User: The PAS fold protein from Nereida ignava presents strands that mix nonpolar side chains with charged ones. How can a 66-residue helical minibinder cover the greasy surface while accommodating the charges?

Target: MDLMMDETNLSVEILETDGRIIRENNMSQSHFGVGERKGLHWEMLWPASVREAIAAAICSSADGLTVRVEHKRVDSSGVSRLWAAVLAPITYGPDDITAIMVVSHPQSANQPV

Starting binder: SDIEERLERIARLQVRIIRILGRKKRRRGKKKNPKDILKDVIDELFEVLANNNNEESLEKIAEALA

Co-folded model of the target and the binder:
């Protein structure tokens, strides 16, 4: 069964190049930001088993690449779902890369993992 | 996957909007610090996203800003 993306349910974050979350939309707060943590590193939203891979994706995006990641993770409700995320560099100012744009969405409502 | 392709298009649109807004702020002439400009532009983007979080509306916003 193909999943239809609900664009109103998109999680959006802005990261510093080291991966720290500096901004998040309401949907991201609903899924992952309960109790708000300033400076939380984005890889901490993923299971420990893949944090090194997620950190590598952050580094790749900080170096100018648009990166896709897909893995299960647990939201603030305790629900494990397969998530897709895209990390895209924000090229701004004299250094070209000053931040990272992240957009994510669950892959399937029918595939809790 | 179809989800990942749509996410990438949306991410690129949002980055494009940030870059357009940043150019407009620099043209006003006062701001010299890229981090301060980026902070202001991120605030503006998130105001846009509060009511325009789908691909079609973001495309229209980007065109209107350009």
């Amino acid at each position: 069964m193909d999943l239809m993306m609900d664009e109103t349910n998109l999680s959006v974050e802005i990261l510093e190049t080291d991966g720290r979350i500096i901004r998040e939309n309401n949907m991201s707060q609903s899924h992952f930001g309960v109790g708000e943590r300033k400076g939380l590193h984005w890889e901490m939203l993923w299971p420990a088993s893949v944090r090194e891979a997620i950190a590598a994706a952050i580094c790749s995006s900080a170096d100018g690449l648009t990166v896709r990641v897909e893995h299960k993770r647990v939201d603030s409700s305790g629900v494990s779902r397969l998530w897709a995320a895209v990390l895209a560099p924000i090229t701004y100012g004299p250094d070209d890369i000053t931040a990272i744009m992240v957009v994510s969405h669950p892959q399937s409502a029918n595939q809790p993992v | 996957s179809d989800i990942e392709e749509r996410l990438e298009r949306i991410a690129r649109l949002q980055v494009r909007i940030i870059r357009i807004l940043g150019r407009k702020k620099r043209r006003r002439g006062k701001k010299k610090n890229p981090k301060d400009i980026l902070k202001d532009v991120i605030d503006e983007l998130f105001e846009v996203l509060a009511n325009n979080n789908n691909e079609e509306s973001l495309e229209k916003i980007a065109e209107a800003l350009a």

Reply: The starting design, our first baseline, lays two helices against those strands, combining nonpolar packing with salt bridges. All structures and outcomes here are computed predictions, not measurements, and real binding may differ.

User: What would you expect from applying L7V, R12L, F46G and L49F to the binder?

Reply: Expect much weaker binding. In the baseline, binder Leu7 rests on a target patch including Val86 and Val103, while binder Phe46 covers another around Val12 and Ile14. Shrinking both probably leaves gaps, and R12L removes a side chain that hydrogen-bonds to target Thr66. The candidate has no reliable placement, so its contacts are unknown.

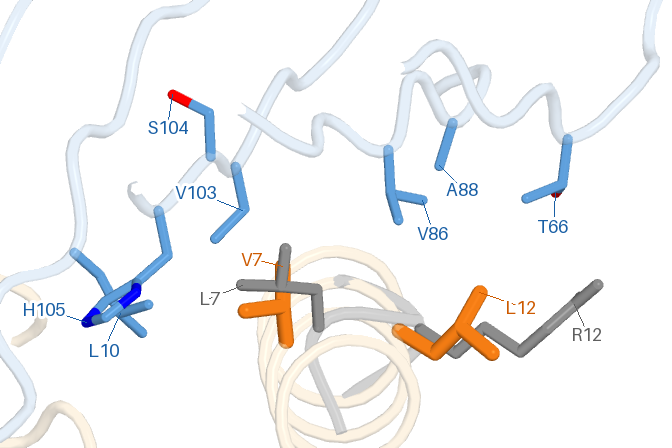
L7V and R12L near target Thr66, Val86 and Val103, with old side chains gray, new ones orange and target residues blue. Dashes in these pictures mark polar contacts in a single prediction; the text counts only contacts that most of the models share.

User: Would R19L, L45I, N53A and N54Q be worth keeping?

Reply: No, predicted binding declines sharply. Leucine cannot supply binder Arg19's hydrogen bond to target Thr91, and the loop changes may disturb the fit beside target Glu7. Without a dependable model of the complex, both explanations are guesses.

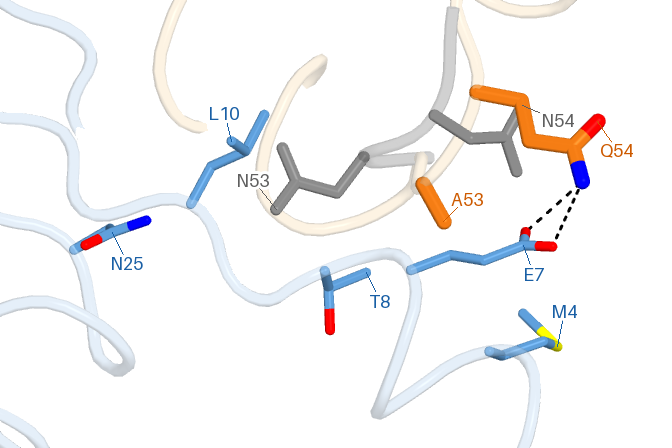
N53A and N54Q beside target Glu7 and Thr8.

User: Might the candidate with R6K and A11E bind more poorly?

Reply: Yes, far poorer binding is expected, with no clear docking position. Lysine keeps the charge that binder Arg6 pairs with target Glu7. A11E is the likelier problem, putting a larger, charged group where alanine meets the target's nonpolar Val103.

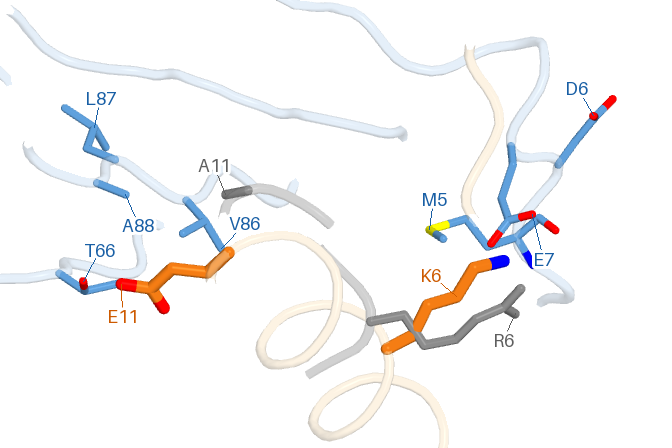
A11E and R6K overlaid on the baseline pose, with target Met5, Glu7 and Val86.

User: Do I3F, A11G, F46L and N54L tend to improve or spoil binding?

Reply: They are predicted to spoil it badly, leaving the arrangement uncertain. Glycine may loosen the first helix and removes the methyl group touching target Val103. Leucine may also cover less than binder Phe46, which spans target Val12, Ile14 and Arg23 through Asn25.

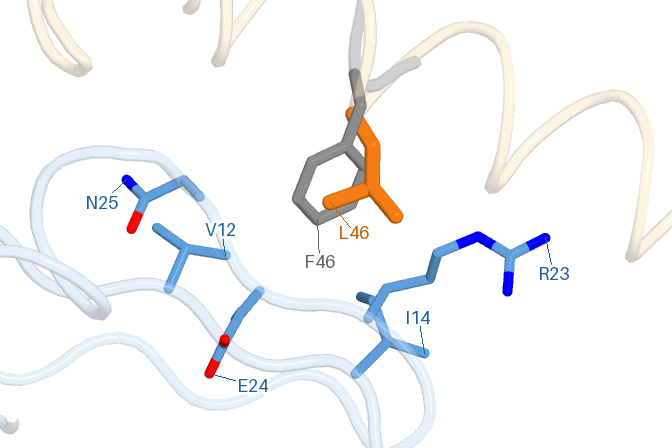
F46L among target Val12, Ile14 and Asn25.

User: What should happen with R6I, I18V, I37M and D43Q?

Reply: Expect a steep drop in binding. Binder Arg6 and Asp43 form salt bridges with target Glu7 and Arg23, respectively, which neutral replacements cannot do. I18V also shortens a side chain resting on target Ile90, though no trustworthy structure shows the consequences.

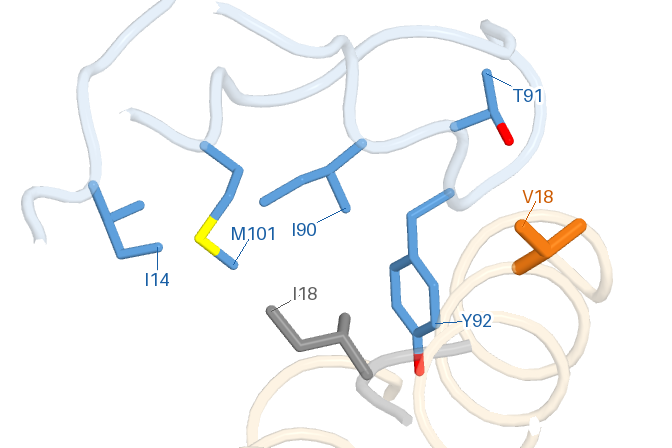
I18V overlaid on the baseline pose near target Ile90 and Tyr92.

User: Are L7K, A11L, L45Y and N53R worth adopting?

Reply: No, modelled binding is far worse, and the binder shifts. Its Leu11 reaches target Val86, its Tyr45 meets target Met101, and its Arg53 pairs with target Asp6. But its Lys7 lies against target His105, abandoning the broad patch leucine covers. That loss may outweigh the gains.

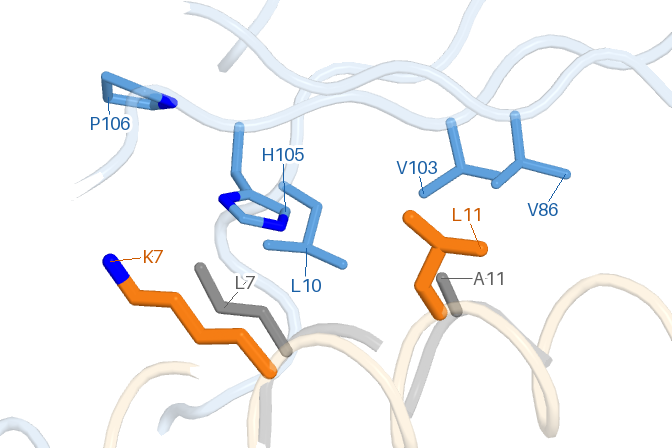
L7K and A11L near target Val86, Val103 and His105, with the old binder overlaid on the new pose.

User: Might R6P with I37F weaken binding?

Reply: Yes, a large loss is predicted, and no convincing complex forms in the model. Proline cannot replace binder Arg6's salt bridge to target Glu7 and, lacking a backbone amide hydrogen, may distort the helix. The effect of I37F near target Tyr92 cannot be separated.

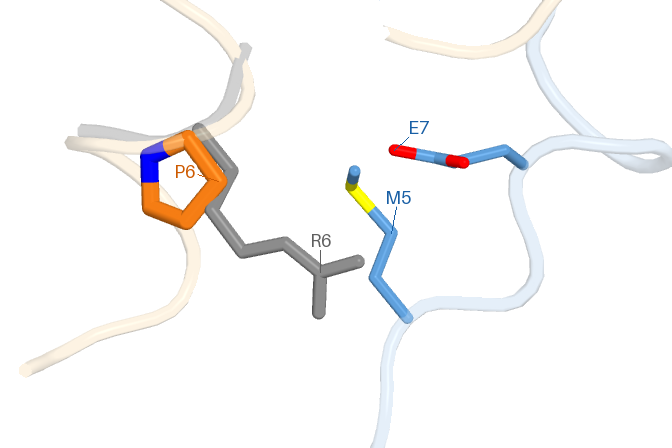
R6P overlaid on the baseline pose beside target Met5 and Glu7.

User: Would E5P, E8I, R26T and I42V help or hurt?

Reply: They hurt predicted binding greatly. Binder Val42 retains isoleucine's contacts with target Ile14 and Arg23. Binder Ile8 still touches target Val86 but gives up glutamate's contact with target Thr66 and salt bridge to target Arg68. Those losses, or proline in the helix, could be responsible.

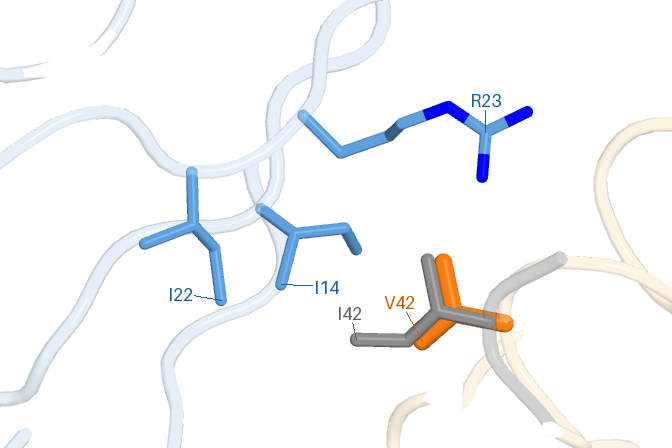
I42V beside target Ile14 and Arg23.

User: What would you expect from E5D and L38F?

Reply: Expect stronger binding, so this becomes the baseline. Binder Asp5 forms a salt bridge with target Arg68, which glutamate only grazes. Binder Phe38 keeps leucine's contact with target Tyr92 and trades target Thr98 for Ala99. Binder Val41 also gains contact with that tyrosine, although binder Lys35 loses its pairing with target Glu16. The new charge pair, aromatic packing or both may explain the gain.

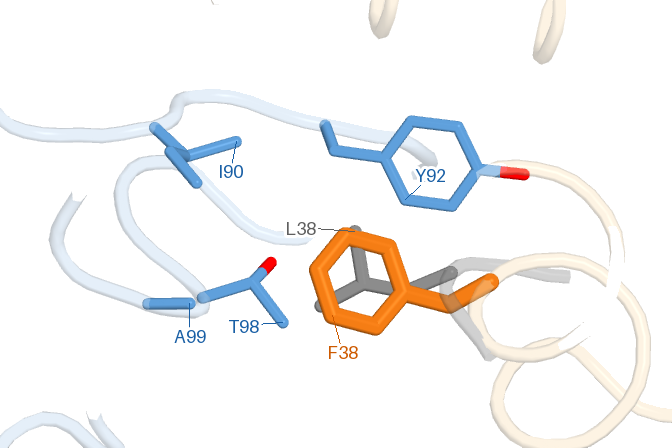
L38F among target Tyr92, Thr98 and Ala99.

User: If D2V, K35R, L49I and N54D were added, would they be worth keeping?

Reply: Yes, predicted binding improves, and all four join the baseline. Binder Arg35 restores the salt bridge to target Glu16 and leans on target Ile97, a plausible but unisolated source of the gain. Binder Ile49 stays on target Val12, and binder Val2 makes no lasting contact. Binder Asp54 sits near the like-charged target Glu7, so it may merely be tolerated.

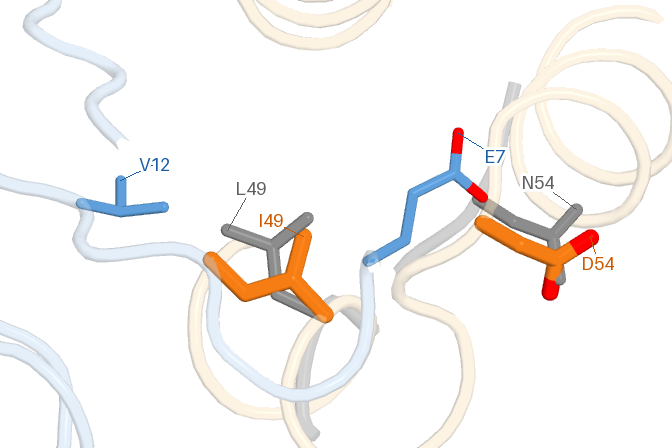
N54D and L49I with target Glu7 and Val12.

User: Might E8S, R26K, I37E and E55R bind more poorly than this baseline?

Reply: Yes, much poorer binding is expected, with the placement unresolved. Serine cannot reproduce binder Glu8's salt bridge to target Arg68, and I37E puts charge where isoleucine lies against target Tyr92. Any attraction between binder Arg55 and target Glu7 seems insufficient to compensate.

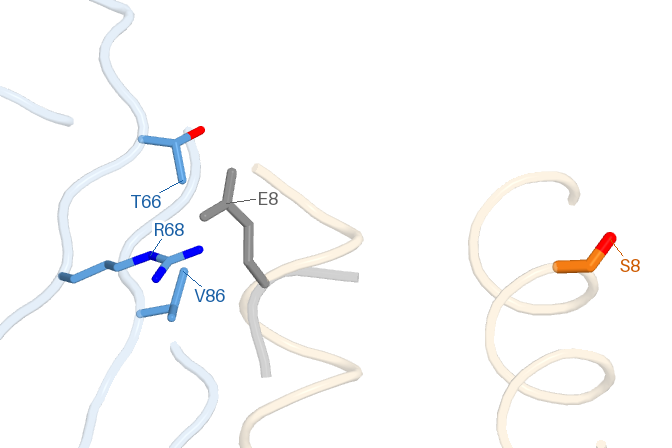
E8S overlaid on the baseline pose near target Thr66, Arg68 and Val86.

User: Do I10V, Q14R, F38I and L45M improve or spoil binding?

Reply: They spoil it severely in the prediction, and the binder moves. Its Arg14 still meets target Met101, but its Val10 only brushes target Leu10, and its Ile38 keeps target Tyr92 while losing target Ile97 and Ala99. The smaller side chains probably fill these sites less well.

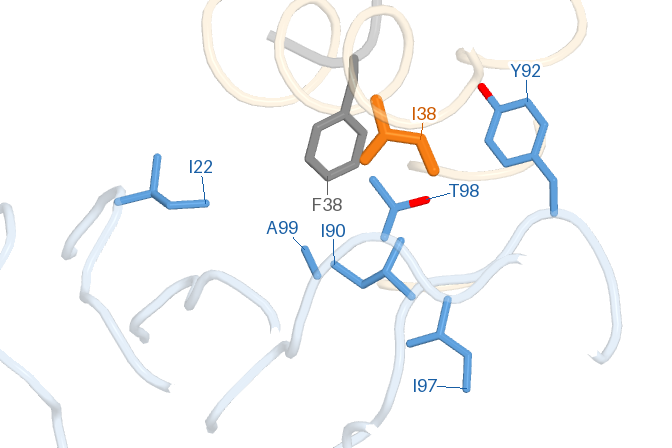
F38I among target Tyr92, Ile97 and Ala99.

User: What should L7M with I18E do?

Reply: Expect far weaker binding, without a credible docked structure. Binder Ile18 nestles against target Ile90 and Tyr92, where burying glutamate would mean costly loss of its surrounding water. Flexible methionine might also fit less snugly than binder Leu7.

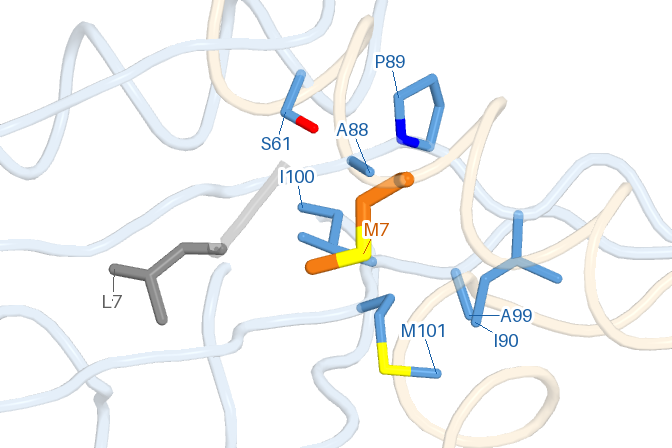
L7M overlaid on the baseline pose, with target Ala88, Ile90 and Met101.

User: Would R35M and F46Y be worth keeping?

Reply: No, computed binding falls steeply, and the new contacts cannot be read reliably. Methionine lacks the charge binder Arg35 offers target Glu16, while tyrosine adds a hydroxyl that may not suit the site around target Val12 and Ile14.

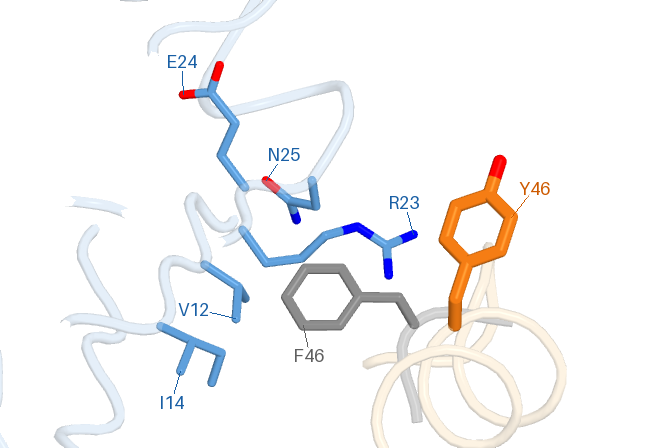
F46Y overlaid on the baseline pose near target Val12, Ile14 and Asn25.

User: Could D5N, I10L, A11M and Q14E weaken binding?

Reply: Yes, it is predicted to be much weaker, with an uncertain pose. D5N removes a charge paired with target Arg68, A11M may crowd target Val103, and Q14E introduces charge beside the target's nonpolar Met101.

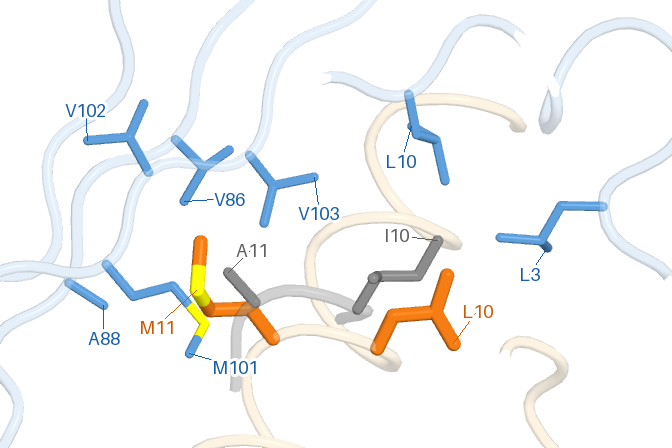
A11M and I10L near target Leu10, Met101 and Val103.

User: Are R6N, L7I, D43W and F46Y likely to help or harm?

Reply: They are expected to harm binding greatly. The binder loses the charges that pair with target Glu7 and Arg23, while its broadly contacting Leu7 and Phe46 change shape. No dependable pose shows which matters most.

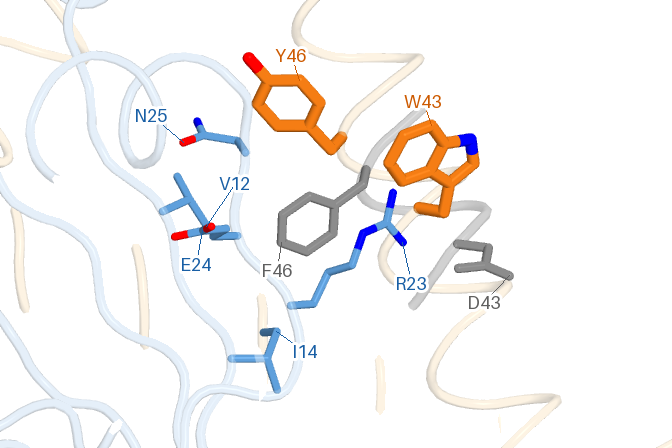
F46Y and D43W overlaid on the baseline pose beside target Ile14 and Arg23.

User: What would you expect from Q14K and A50N?

Reply: Expect much weaker binding and no settled placement. Binder Gln14 lies on target Met101, where lysine's charge may be unwelcome. Binder Ala50 has no consistent target partner, so contacts say little about A50N.

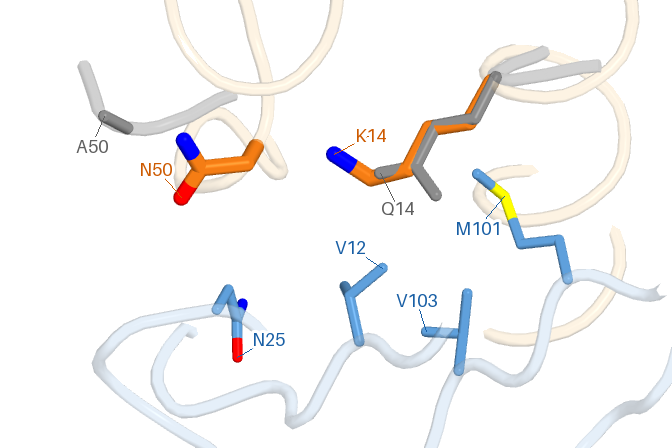
Q14K and A50N with target Val12, Asn25 and Met101.

User: Are R35L and D54P worth adopting?

Reply: No, predicted binding declines heavily. Leucine cannot maintain binder Arg35's salt bridge to target Glu16, and proline may reshape the binder loop beside target Glu7. With the complex poorly defined, both remain inferences.

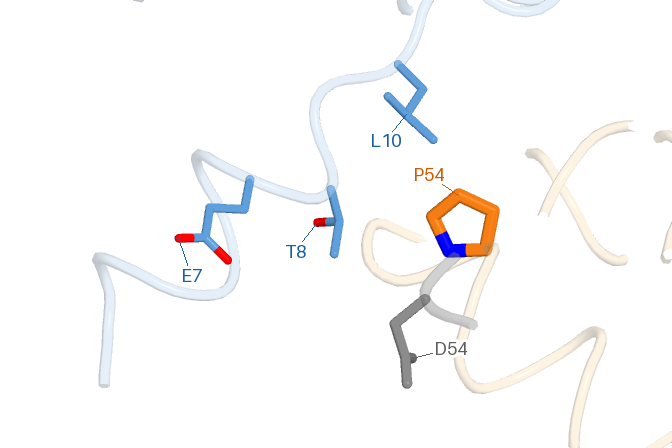
D54P near target Glu7, Thr8 and Leu10.

User: Which design comes out best, and what does this target want?

Reply: The best predicted binder carries D2V, E5D, K35R, L38F, L49I and N54D: SVIEDRLERIARLQVRIIRILGRKKRRRGKKKNPRDIFKDVIDELFEVIANNNDEESLEKIAEALA

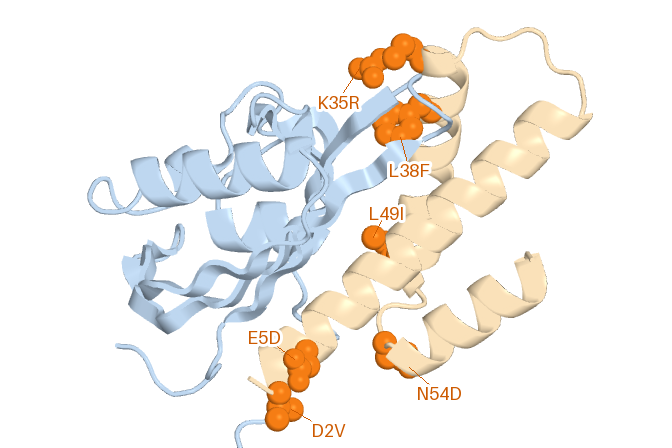
The whole final complex, with the target pale blue, the binder pale orange and side chains differing from the start as orange spheres.

The predictions favor a closely fitted nonpolar face. On the binder's first helix, that means leucine at 7, isoleucines at 10 and 18, valine at 15, small alanine at 11 and neutral glutamine at 14. On its second, Phe38 meets target Tyr92, while binder Ile42, Phe46 and Ile49 cover the region around target Val12 and Ile14.

They also favor complementary charges around that face: binder Asp5 and Glu8 for target Arg68, binder Arg6 for target Glu7, binder Arg35 for target Glu16, and binder Asp43 for target Arg23.

Candidates that shrink the nonpolar anchors, put charge among them, neutralize those charged partners or introduce proline fare poorly in the models. Because every candidate combines changes, each position's preference remains an inference.